# Shaping a nanobody against a BrnT family toxin

How does a binder cover a greasy patch that is ringed by charges? This site on a bacterial BrnT family toxin presents hydrophobic side chains, mostly on strands, bordered by acidic, basic and polar groups. A nanobody must bury the former while leaving the latter with either partners or water. All structures and binding effects here are computed predictions, not measurements.

Target: MWVDDLIWMPDIVEKLAAVHEVTQDEVEEVFRNRPRFRFIESGNIQGEDVYSAEGRTDVGRYLAVFFILKSTCQALIISARKMTGRERKRYGRK

Starting nanobody: QVQLVESGGSLVQPGGSLRLSCAASGRTSSIKAMGWFRQAPGKEREFVAAISWSDGSTNYADSAKGRFTLSRDNTKNTVYLQMNSLKPDDTAVYYCAAGLYELIFRSEDLVDYWGQGTQVTVSS

The two are predicted to dock like this:
């Protein structure tokens, strides 16, 4: 999977900050720090499925970021949160 | 912010019917989808049904197909889950869910707002 750029919606930025305490910068760091991508579910629009990017911020926060991969190779960010303990253990394995 | 309030949970006999309601308040213009999840004791919360706010398209979990019908009333920012032919396996806390993006979300990670839940018990 290749992601060229991130797309941000104002309502999602507001939610991430208020509800999940995750900033746009932290999400961008996850995408730069070689995240692991996973398929989550099919989207309503053909070719626009939902994926997660699991990775770390520059200071070492473990995040799961949920996004729609657009046909343009852009990721439309829809949610982000800290990894659960189980997810962190899985992320540490190869 | 959006608040979701469920109602209609009750004790019913197997084969019975029940209608759940979920009313949204607050910044409801930002809502793009609504639906229901449920959680039985000792199990993970699972998807039941969801409806898109723009075109009314629906998606149902396999366990709900043919028995449950999700509908909406846009004038009241309310969704209804009509549950027919209820079985003991349908016993759970039912949670209303809302999303800010137009997905018929099946994963709880894509849910933006949750209600407090309403208990449905199906027993003889």
């Amino acid at each position: 999977m290749w992601v060229d750029d991130l797309i941000w919606m104002p309502d999602i930025v507001e939610k991430l900050a208020a509800v999940h305490e995750v900033t746009q910068d932290e999400v961008e760091e996850v995408f730069r720090n070689r995240p692991r991508f996973r398929f989550i579910e099919s989207g309503n629009i053909q070719g626009e499925d939902v994926y997660s990017a699991e990775g770390r911020t520059d200071v070492g926060r473990y995040l799961a970021v949920f996004f729609i991969l657009k046909s343009t190779c852009q990721a439309l960010i829809i949610s982000a949160r800290k990894m659960t303990g189980r997810e962190r253990k899985r992320y540490g394995r190869k | 912010q959006v608040q979701l309030v469920e109602s209609g949970g009750s004790l019913v006999q197997p084969g019975g019917s029940l209608r759940l309601s979920c009313a949204a308040s607050g910044r409801t213009s930002s809502i793009k989808a609504m639906g229901w999840f449920r959680q039985a004791p000792g199990k993970e919360r699972e998807f039941v049904a969801a409806i898109s706010w723009s075109d009314g398209s629906t998606n149902y979990a396999d366990s709900a197909k043919g028995r449950f019908t999700l509908s909406r009333d846009n004038t009241k920012n309310t969704v209804y889950l009509q549950m027919n032919s209820l079985k003991p396996d349908d016993t759970a806390v039912y949670y209303c869910a809302a999303g800010l993006y137009e997905l018929i979300f099946r994963s709880e990670d894509l849910v933006d707002y949750w209600g407090q839940g309403t208990q449905v018990t199906v027993s003889s």

Numbering runs sequentially along each chain rather than following an antibody scheme. Every swap is in the binder, in CDR3 unless noted. Each variant is built on and compared with the template, the best design so far, which changes only where stated.

## 1. Arg106→Tyr + Asp109→Ser

How does the Arg106→Tyr + Asp109→Ser variant fare against the template?

Prediction: Far worse. In the template, Arg106 makes a backbone hydrogen bond to target Glu41, while Asp109 rests on target Phe66 and forms a salt bridge with target Arg81. The variant has no reliable pose, so its contacts are unknown. Losing the charge pair is a plausible cause, but the swaps cannot be separated.

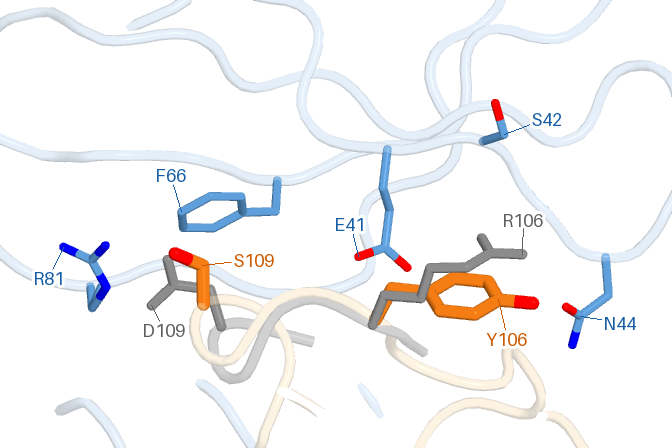
Arg106→Tyr + Asp109→Ser, with old side chains gray, new ones orange, and target residues including Glu41, Phe66 and Arg81 blue. Dashes in these pictures mark polar contacts in a single prediction; the text counts only contacts that most of the models share.

## 2. Tyr101→Glu

Will Tyr101→Glu bind the target worse?

Prediction: No, about equally. Tyrosine lies against the target's Met9, Ile68, Leu76 and Ile78, whereas glutamate reaches Ile12 and Ile78. A charge on this hydrophobic patch would ordinarily be costly, and the contacts do not explain the tolerance.

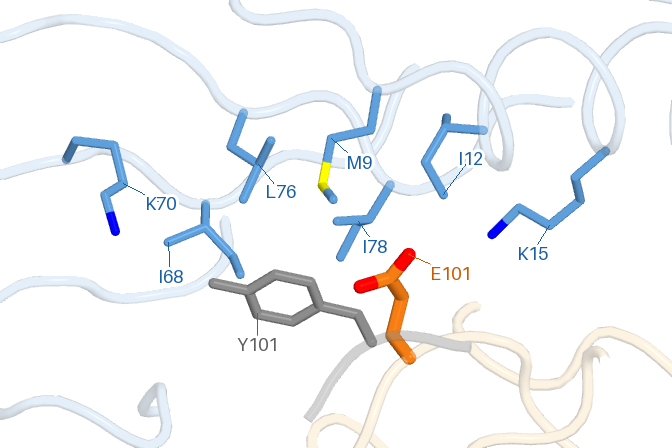
Tyr101→Glu near target Met9, Ile12, Ile68, Leu76 and Ile78.

## 3. Glu102→Asp + Asp112→Ser

What effect does Glu102→Asp + Asp112→Ser have on affinity?

Prediction: Affinity increases, and this becomes the template. Asp102 hydrogen-bonds to target Asn44, replacing glutamate's backbone bond. Ser112 gives up a salt bridge with target Lys15, and binder Arg27 loses one with target Glu14. Meanwhile, binder Tyr101 gains target Ile12 and a hydrogen bond to the Ile77 backbone, and binder Leu103 meets target Ile68. Closer packing may outweigh the lost charge pairs, though neither swap can be credited alone.

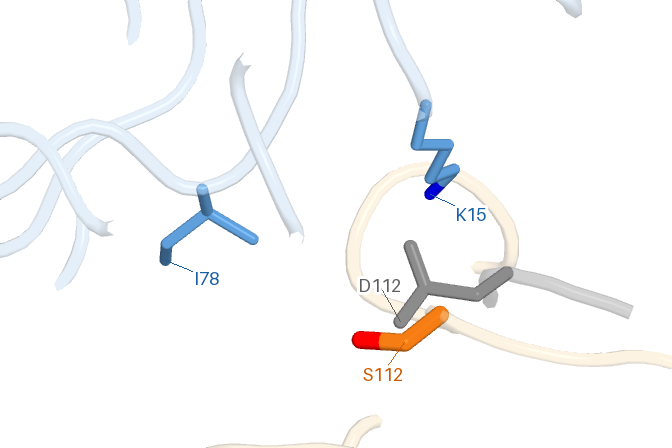
Asp112→Ser beside target Lys15 and Ile78.

## 4. Ser57→Arg + Asp109→Gly

What does Ser57→Arg + Asp109→Gly do to the strength of the complex?

Prediction: It weakens it greatly. Position 57 in CDR2 goes from no steady contact to merely brushing target Asn44. Gly109 loses the salt bridge to target Arg81 and most of the contact with Phe66, and may also loosen the loop. Binder Tyr101 gives up its recently gained contacts.

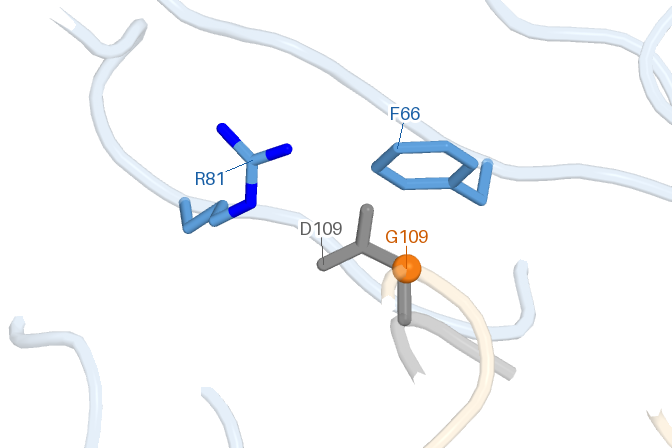
Asp109→Gly beside target Phe66 and Arg81.

## 5. Arg106→His

How would binding shift if the binder took on Arg106→His?

Prediction: It would probably not shift. Histidine hydrogen-bonds to target Glu41 in place of arginine's backbone bond, although binder Ser107 loses its own bond to that residue. Arginine's positive charge appears dispensable.

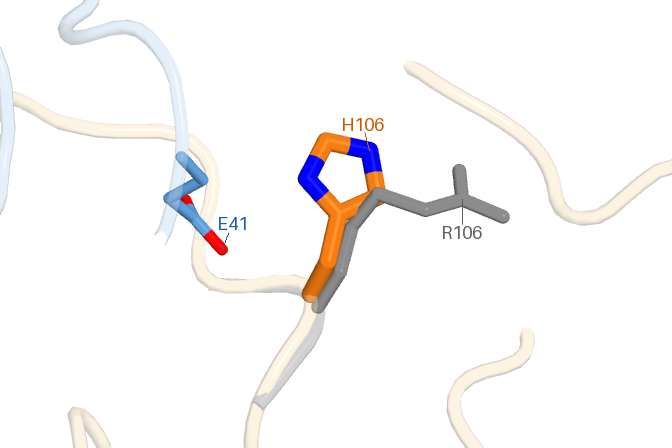
Arg106→His beside target Glu41.

## 6. Arg27→Ser + Phe105→Gly

Is Arg27→Ser + Phe105→Gly worth pursuing for binding?

Prediction: No, it binds worse. Arg27 in CDR1 forms a salt bridge with target Asp11, while the short, neutral serine finds no steady partner. Position 105 only grazes target Glu41 either way, but glycine could make the loop more flexible. Either swap may be responsible.

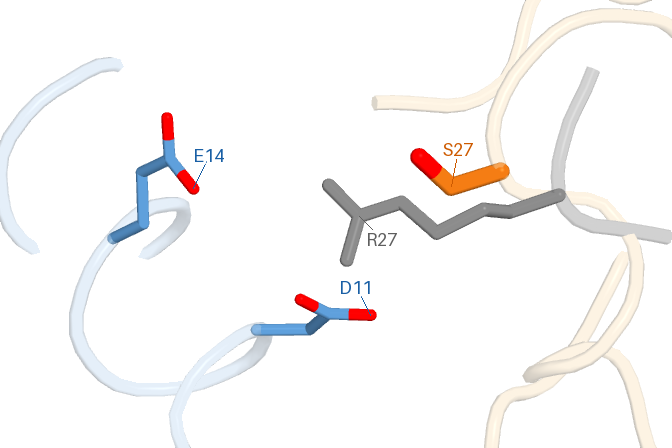
Arg27→Ser near target Asp11 and Glu14.

## 7. Asp109→Ala + Ser112→Leu

How does Asp109→Ala + Ser112→Leu compare with the template?

Prediction: It fares far worse. Leu112 makes fuller contact with target Lys15 than serine does. Ala109 keeps target Phe66 and adds a backbone hydrogen bond to Ser79, but cannot pair with Arg81. Removal of Asp109 is the common thread with variants 1 and 4, suggesting that its charge matters, though each includes another swap.

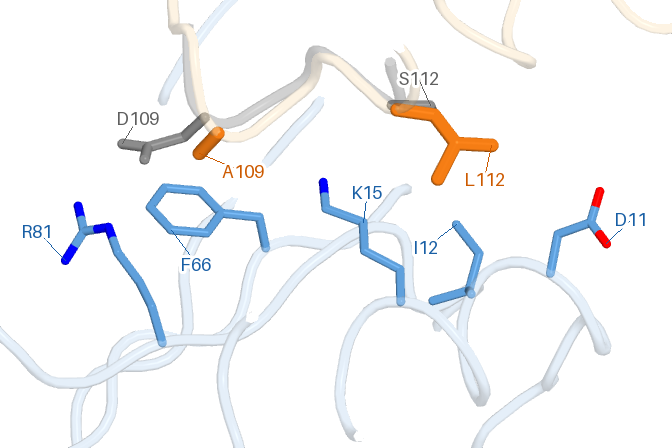
Asp109→Ala + Ser112→Leu near target Lys15, Phe66 and Arg81.

## 8. Val111→Asp

Is Val111→Asp going to weaken binding?

Prediction: Yes, by a wide margin. Valine only skims target Lys15, and aspartate forms no salt bridge there, just light contacts extending to Ile78 and Ser79. The pose shifts, and binder Asp102, Leu103 and Ser107 lose their contacts with target Asn44, Val50 and Glu41, respectively. Valine may be supporting the loop's shape.

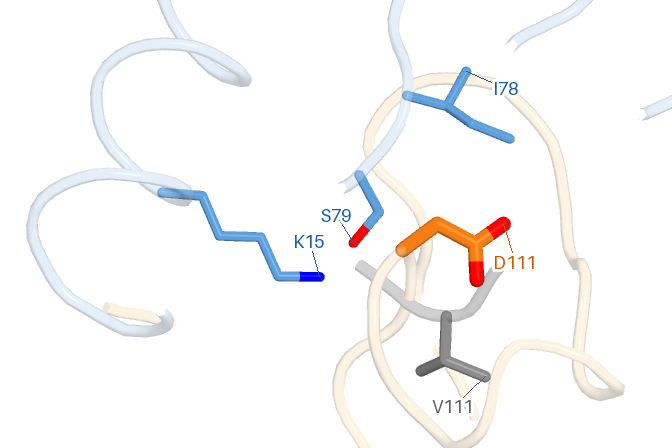
Val111→Asp near target Lys15, Ile78 and Ser79.

## 9. Tyr101→Ile + Phe105→Gln

How does Tyr101→Ile + Phe105→Gln affect affinity?

Prediction: There is no discernible effect. Isoleucine keeps target Met9, Leu76 and Ile78 but loses Ile12, Ile68 and the bond to Ile77. Gln105, like phenylalanine, hardly meets target Glu41. New binder contacts with target Asp11 and Glu14 may compensate.

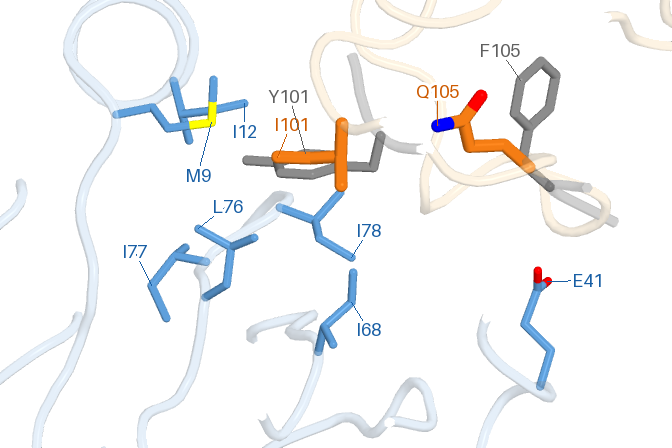
Tyr101→Ile + Phe105→Gln near target Met9, Glu41, Leu76 and Ile78.

## 10. Ile104→Val + Val111→Glu

What happens to the strength of the complex with Ile104→Val + Val111→Glu?

Prediction: It falls sharply. Val104 loses a faint contact with target Asn44, and Glu111 brushes target Lys15 without pairing. Binder Tyr101 lets go of target Met9, Ile12 and Ile77. The resemblance to variant 8 points toward position 111, without clearing Val104.

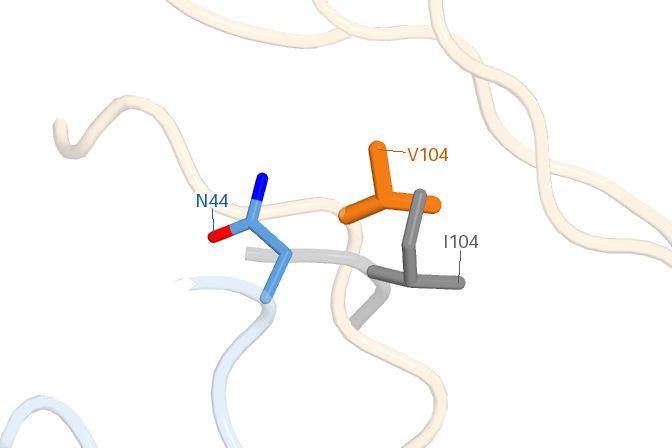
Ile104→Val beside target Asn44.

## 11. Tyr101→Trp + Leu110→Ser

Would binding shift with Tyr101→Trp + Leu110→Ser?

Prediction: Probably not. Tryptophan covers the same hydrophobic residues as tyrosine, without the bond to target Ile77. Ser110 trades leucine's packing against target Glu41, Val50, Phe66 and Ile78 for a hydrogen bond to Glu41. The swaps may offset each other, so serine is not necessarily harmless alone.

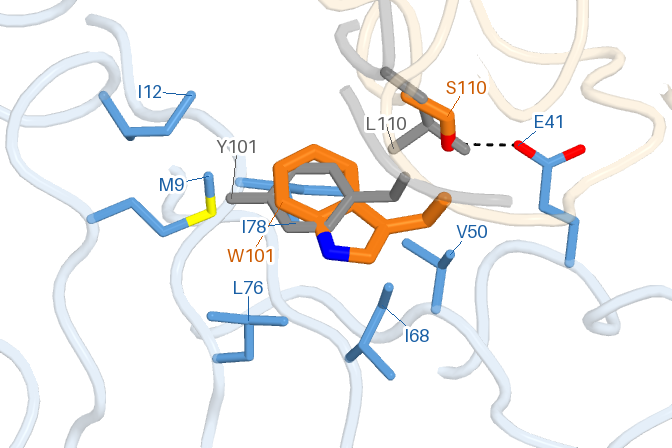
Tyr101→Trp + Leu110→Ser near target Met9, Glu41, Val50, Ile68 and Ile78.

## 12. Asp102→Ser

Is Asp102→Ser worth pursuing?

Prediction: No, it binds worse. Aspartate's hydrogen bond to target Asn44 disappears, and serine makes no lasting contact. A carboxylate is a good acceptor for an asparagine amide, and serine may be too short to substitute.

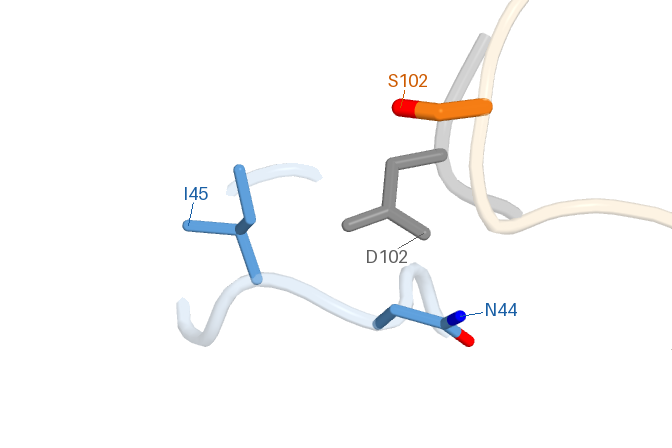
Asp102→Ser near target Asn44 and Ile45.

## 13. Ser52→Thr

How does Ser52→Thr fare against the template?

Prediction: It fares better and becomes the template. Both residues at this CDR2 position only graze target Asn44, while binder Leu100 newly settles against target Met9. Threonine's extra methyl might steady the neighboring loops, but its direct contacts do not explain the gain.

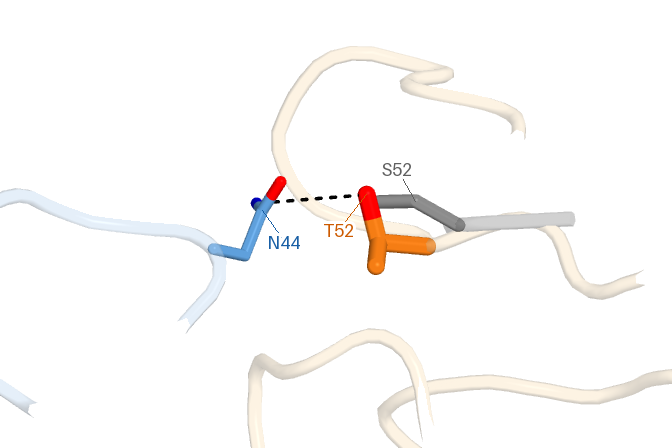
Ser52→Thr beside target Asn44.

## 14. Leu103→Ile

Will Leu103→Ile bind worse?

Prediction: No, about equally. Both isomers sit against target Val50 and Ile68, so this hydrophobic spot seems indifferent to where the side chain branches.

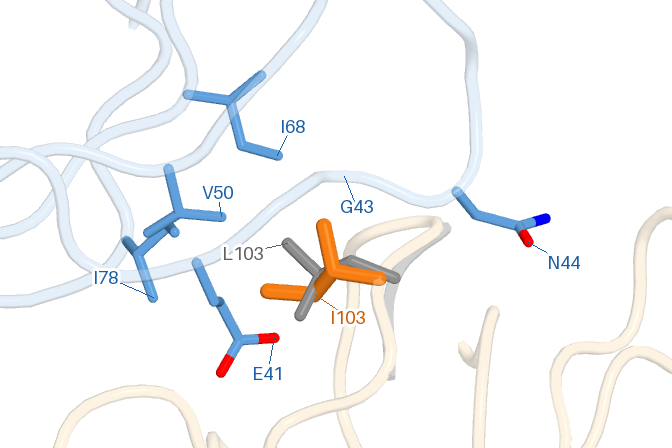
Leu103→Ile near target Val50, Ile68 and Ile78.

## 15. Tyr101→Phe

What is the effect of Tyr101→Phe on affinity?

Prediction: Affinity increases, making this the template. The ring keeps target Met9, Ile12, Ile68, Leu76 and Ile78, and packing against Ile77 replaces the hydrogen bond to its backbone. That bond may not repay the cost of taking the hydroxyl out of water. Since glutamate is tolerated here, close fit is a likelier explanation than hydrophobicity alone.

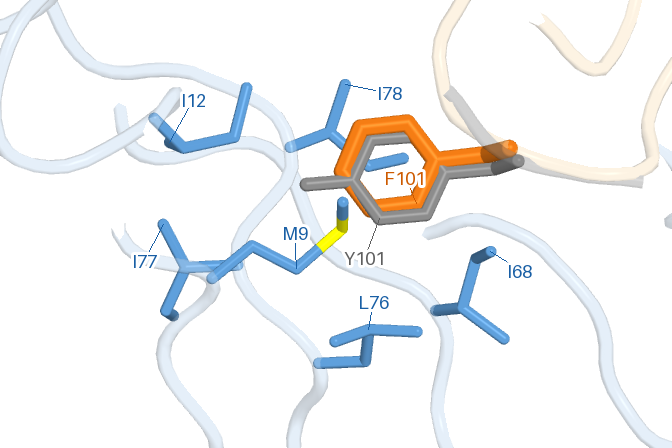
Tyr101→Phe among target Met9, Ile12, Ile68, Leu76, Ile77 and Ile78.

## 16. Val111→Asn

What does Val111→Asn do to the complex?

Prediction: It weakens it greatly. In this template, Val111 makes a backbone hydrogen bond to target Lys15, which asparagine barely reaches. Binder Leu100 loses target Met9, and binder Asp102 loses target Asn44. Asparagine is neutral, so charge cannot be the whole problem at 111; the loop probably relies on valine's branched, nonpolar shape.

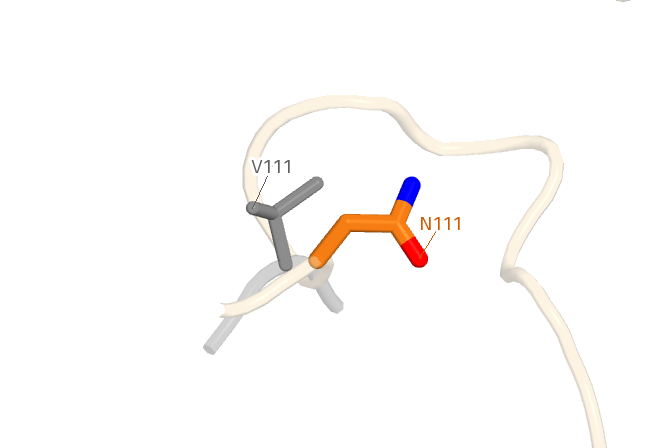
Val111→Asn, with no target residue close enough to be drawn.

## 17. Phe101→Tyr + Tyr113→Ser

How would binding shift with Phe101→Tyr + Tyr113→Ser?

Prediction: It would likely weaken a great deal. Tyr101 restores the hydrogen bond to target Ile77, reversing variant 15. Ser113 loses tyrosine's light contact with target Asp11, and binder Leu100 leaves target Met9. The reversal probably explains part of the drop, and Tyr113 may also brace the loop.

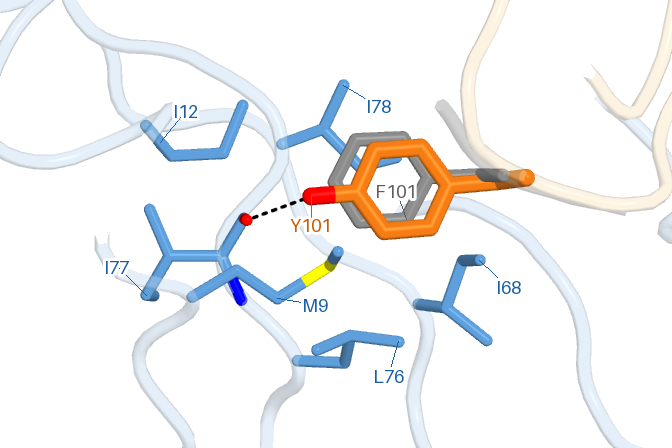
Phe101→Tyr among target Met9, Ile12, Ile68, Leu76, Ile77 and Ile78.

## What does this target want from a binder?

The best design overall is variant 15, carrying Ser52→Thr + Tyr101→Phe + Glu102→Asp + Asp112→Ser. It is predicted to bind far better than the starting nanobody, with a confidently modelled interface.

Final nanobody: QVQLVESGGSLVQPGGSLRLSCAASGRTSSIKAMGWFRQAPGKEREFVAAITWSDGSTNYADSAKGRFTLSRDNTKNTVYLQMNSLKPDDTAVYYCAAGLFDLIFRSEDLVSYWGQGTQVTVSS

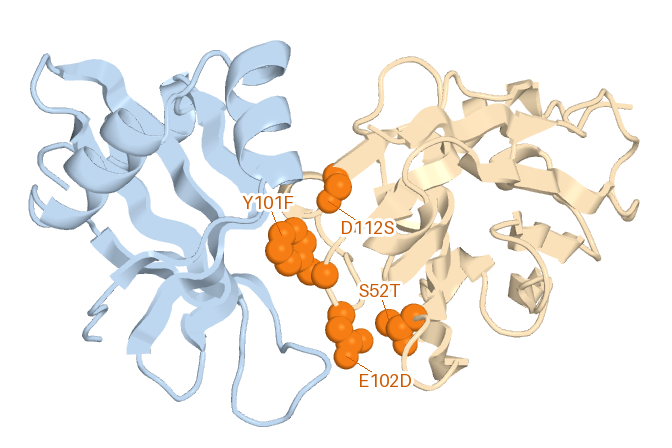
The final complex, with the target pale blue, the binder pale orange, and side chains that differ from the start as orange spheres.

The predictions favor a hydrophobic center supplied by CDR3. Phenylalanine does best at 101, covering the target patch around Met9, Ile68 and Ile78. Binder Leu100, Leu110 and either leucine or isoleucine at 103 extend the packing, although variant 11 suggests some latitude at 110.

Around that center, they favor well-placed polar partners: binder Asp109 for target Arg81, Asp102 for target Asn44, and probably Arg27 for target Asp11. Binder positions 106 and 107 hold target Glu41 through backbone bonds, and 106 accepts histidine. Threonine is preferred to serine at 52, and Ser112 shows that a salt bridge to target Lys15 is optional.

The changes to avoid, on these predictions, are polar or acidic replacements for Val111, serine at 102 and, less certainly, removal of Asp109 or Tyr113. Val111 shows that even a residue with little direct contact may help keep the rest of the interface in place.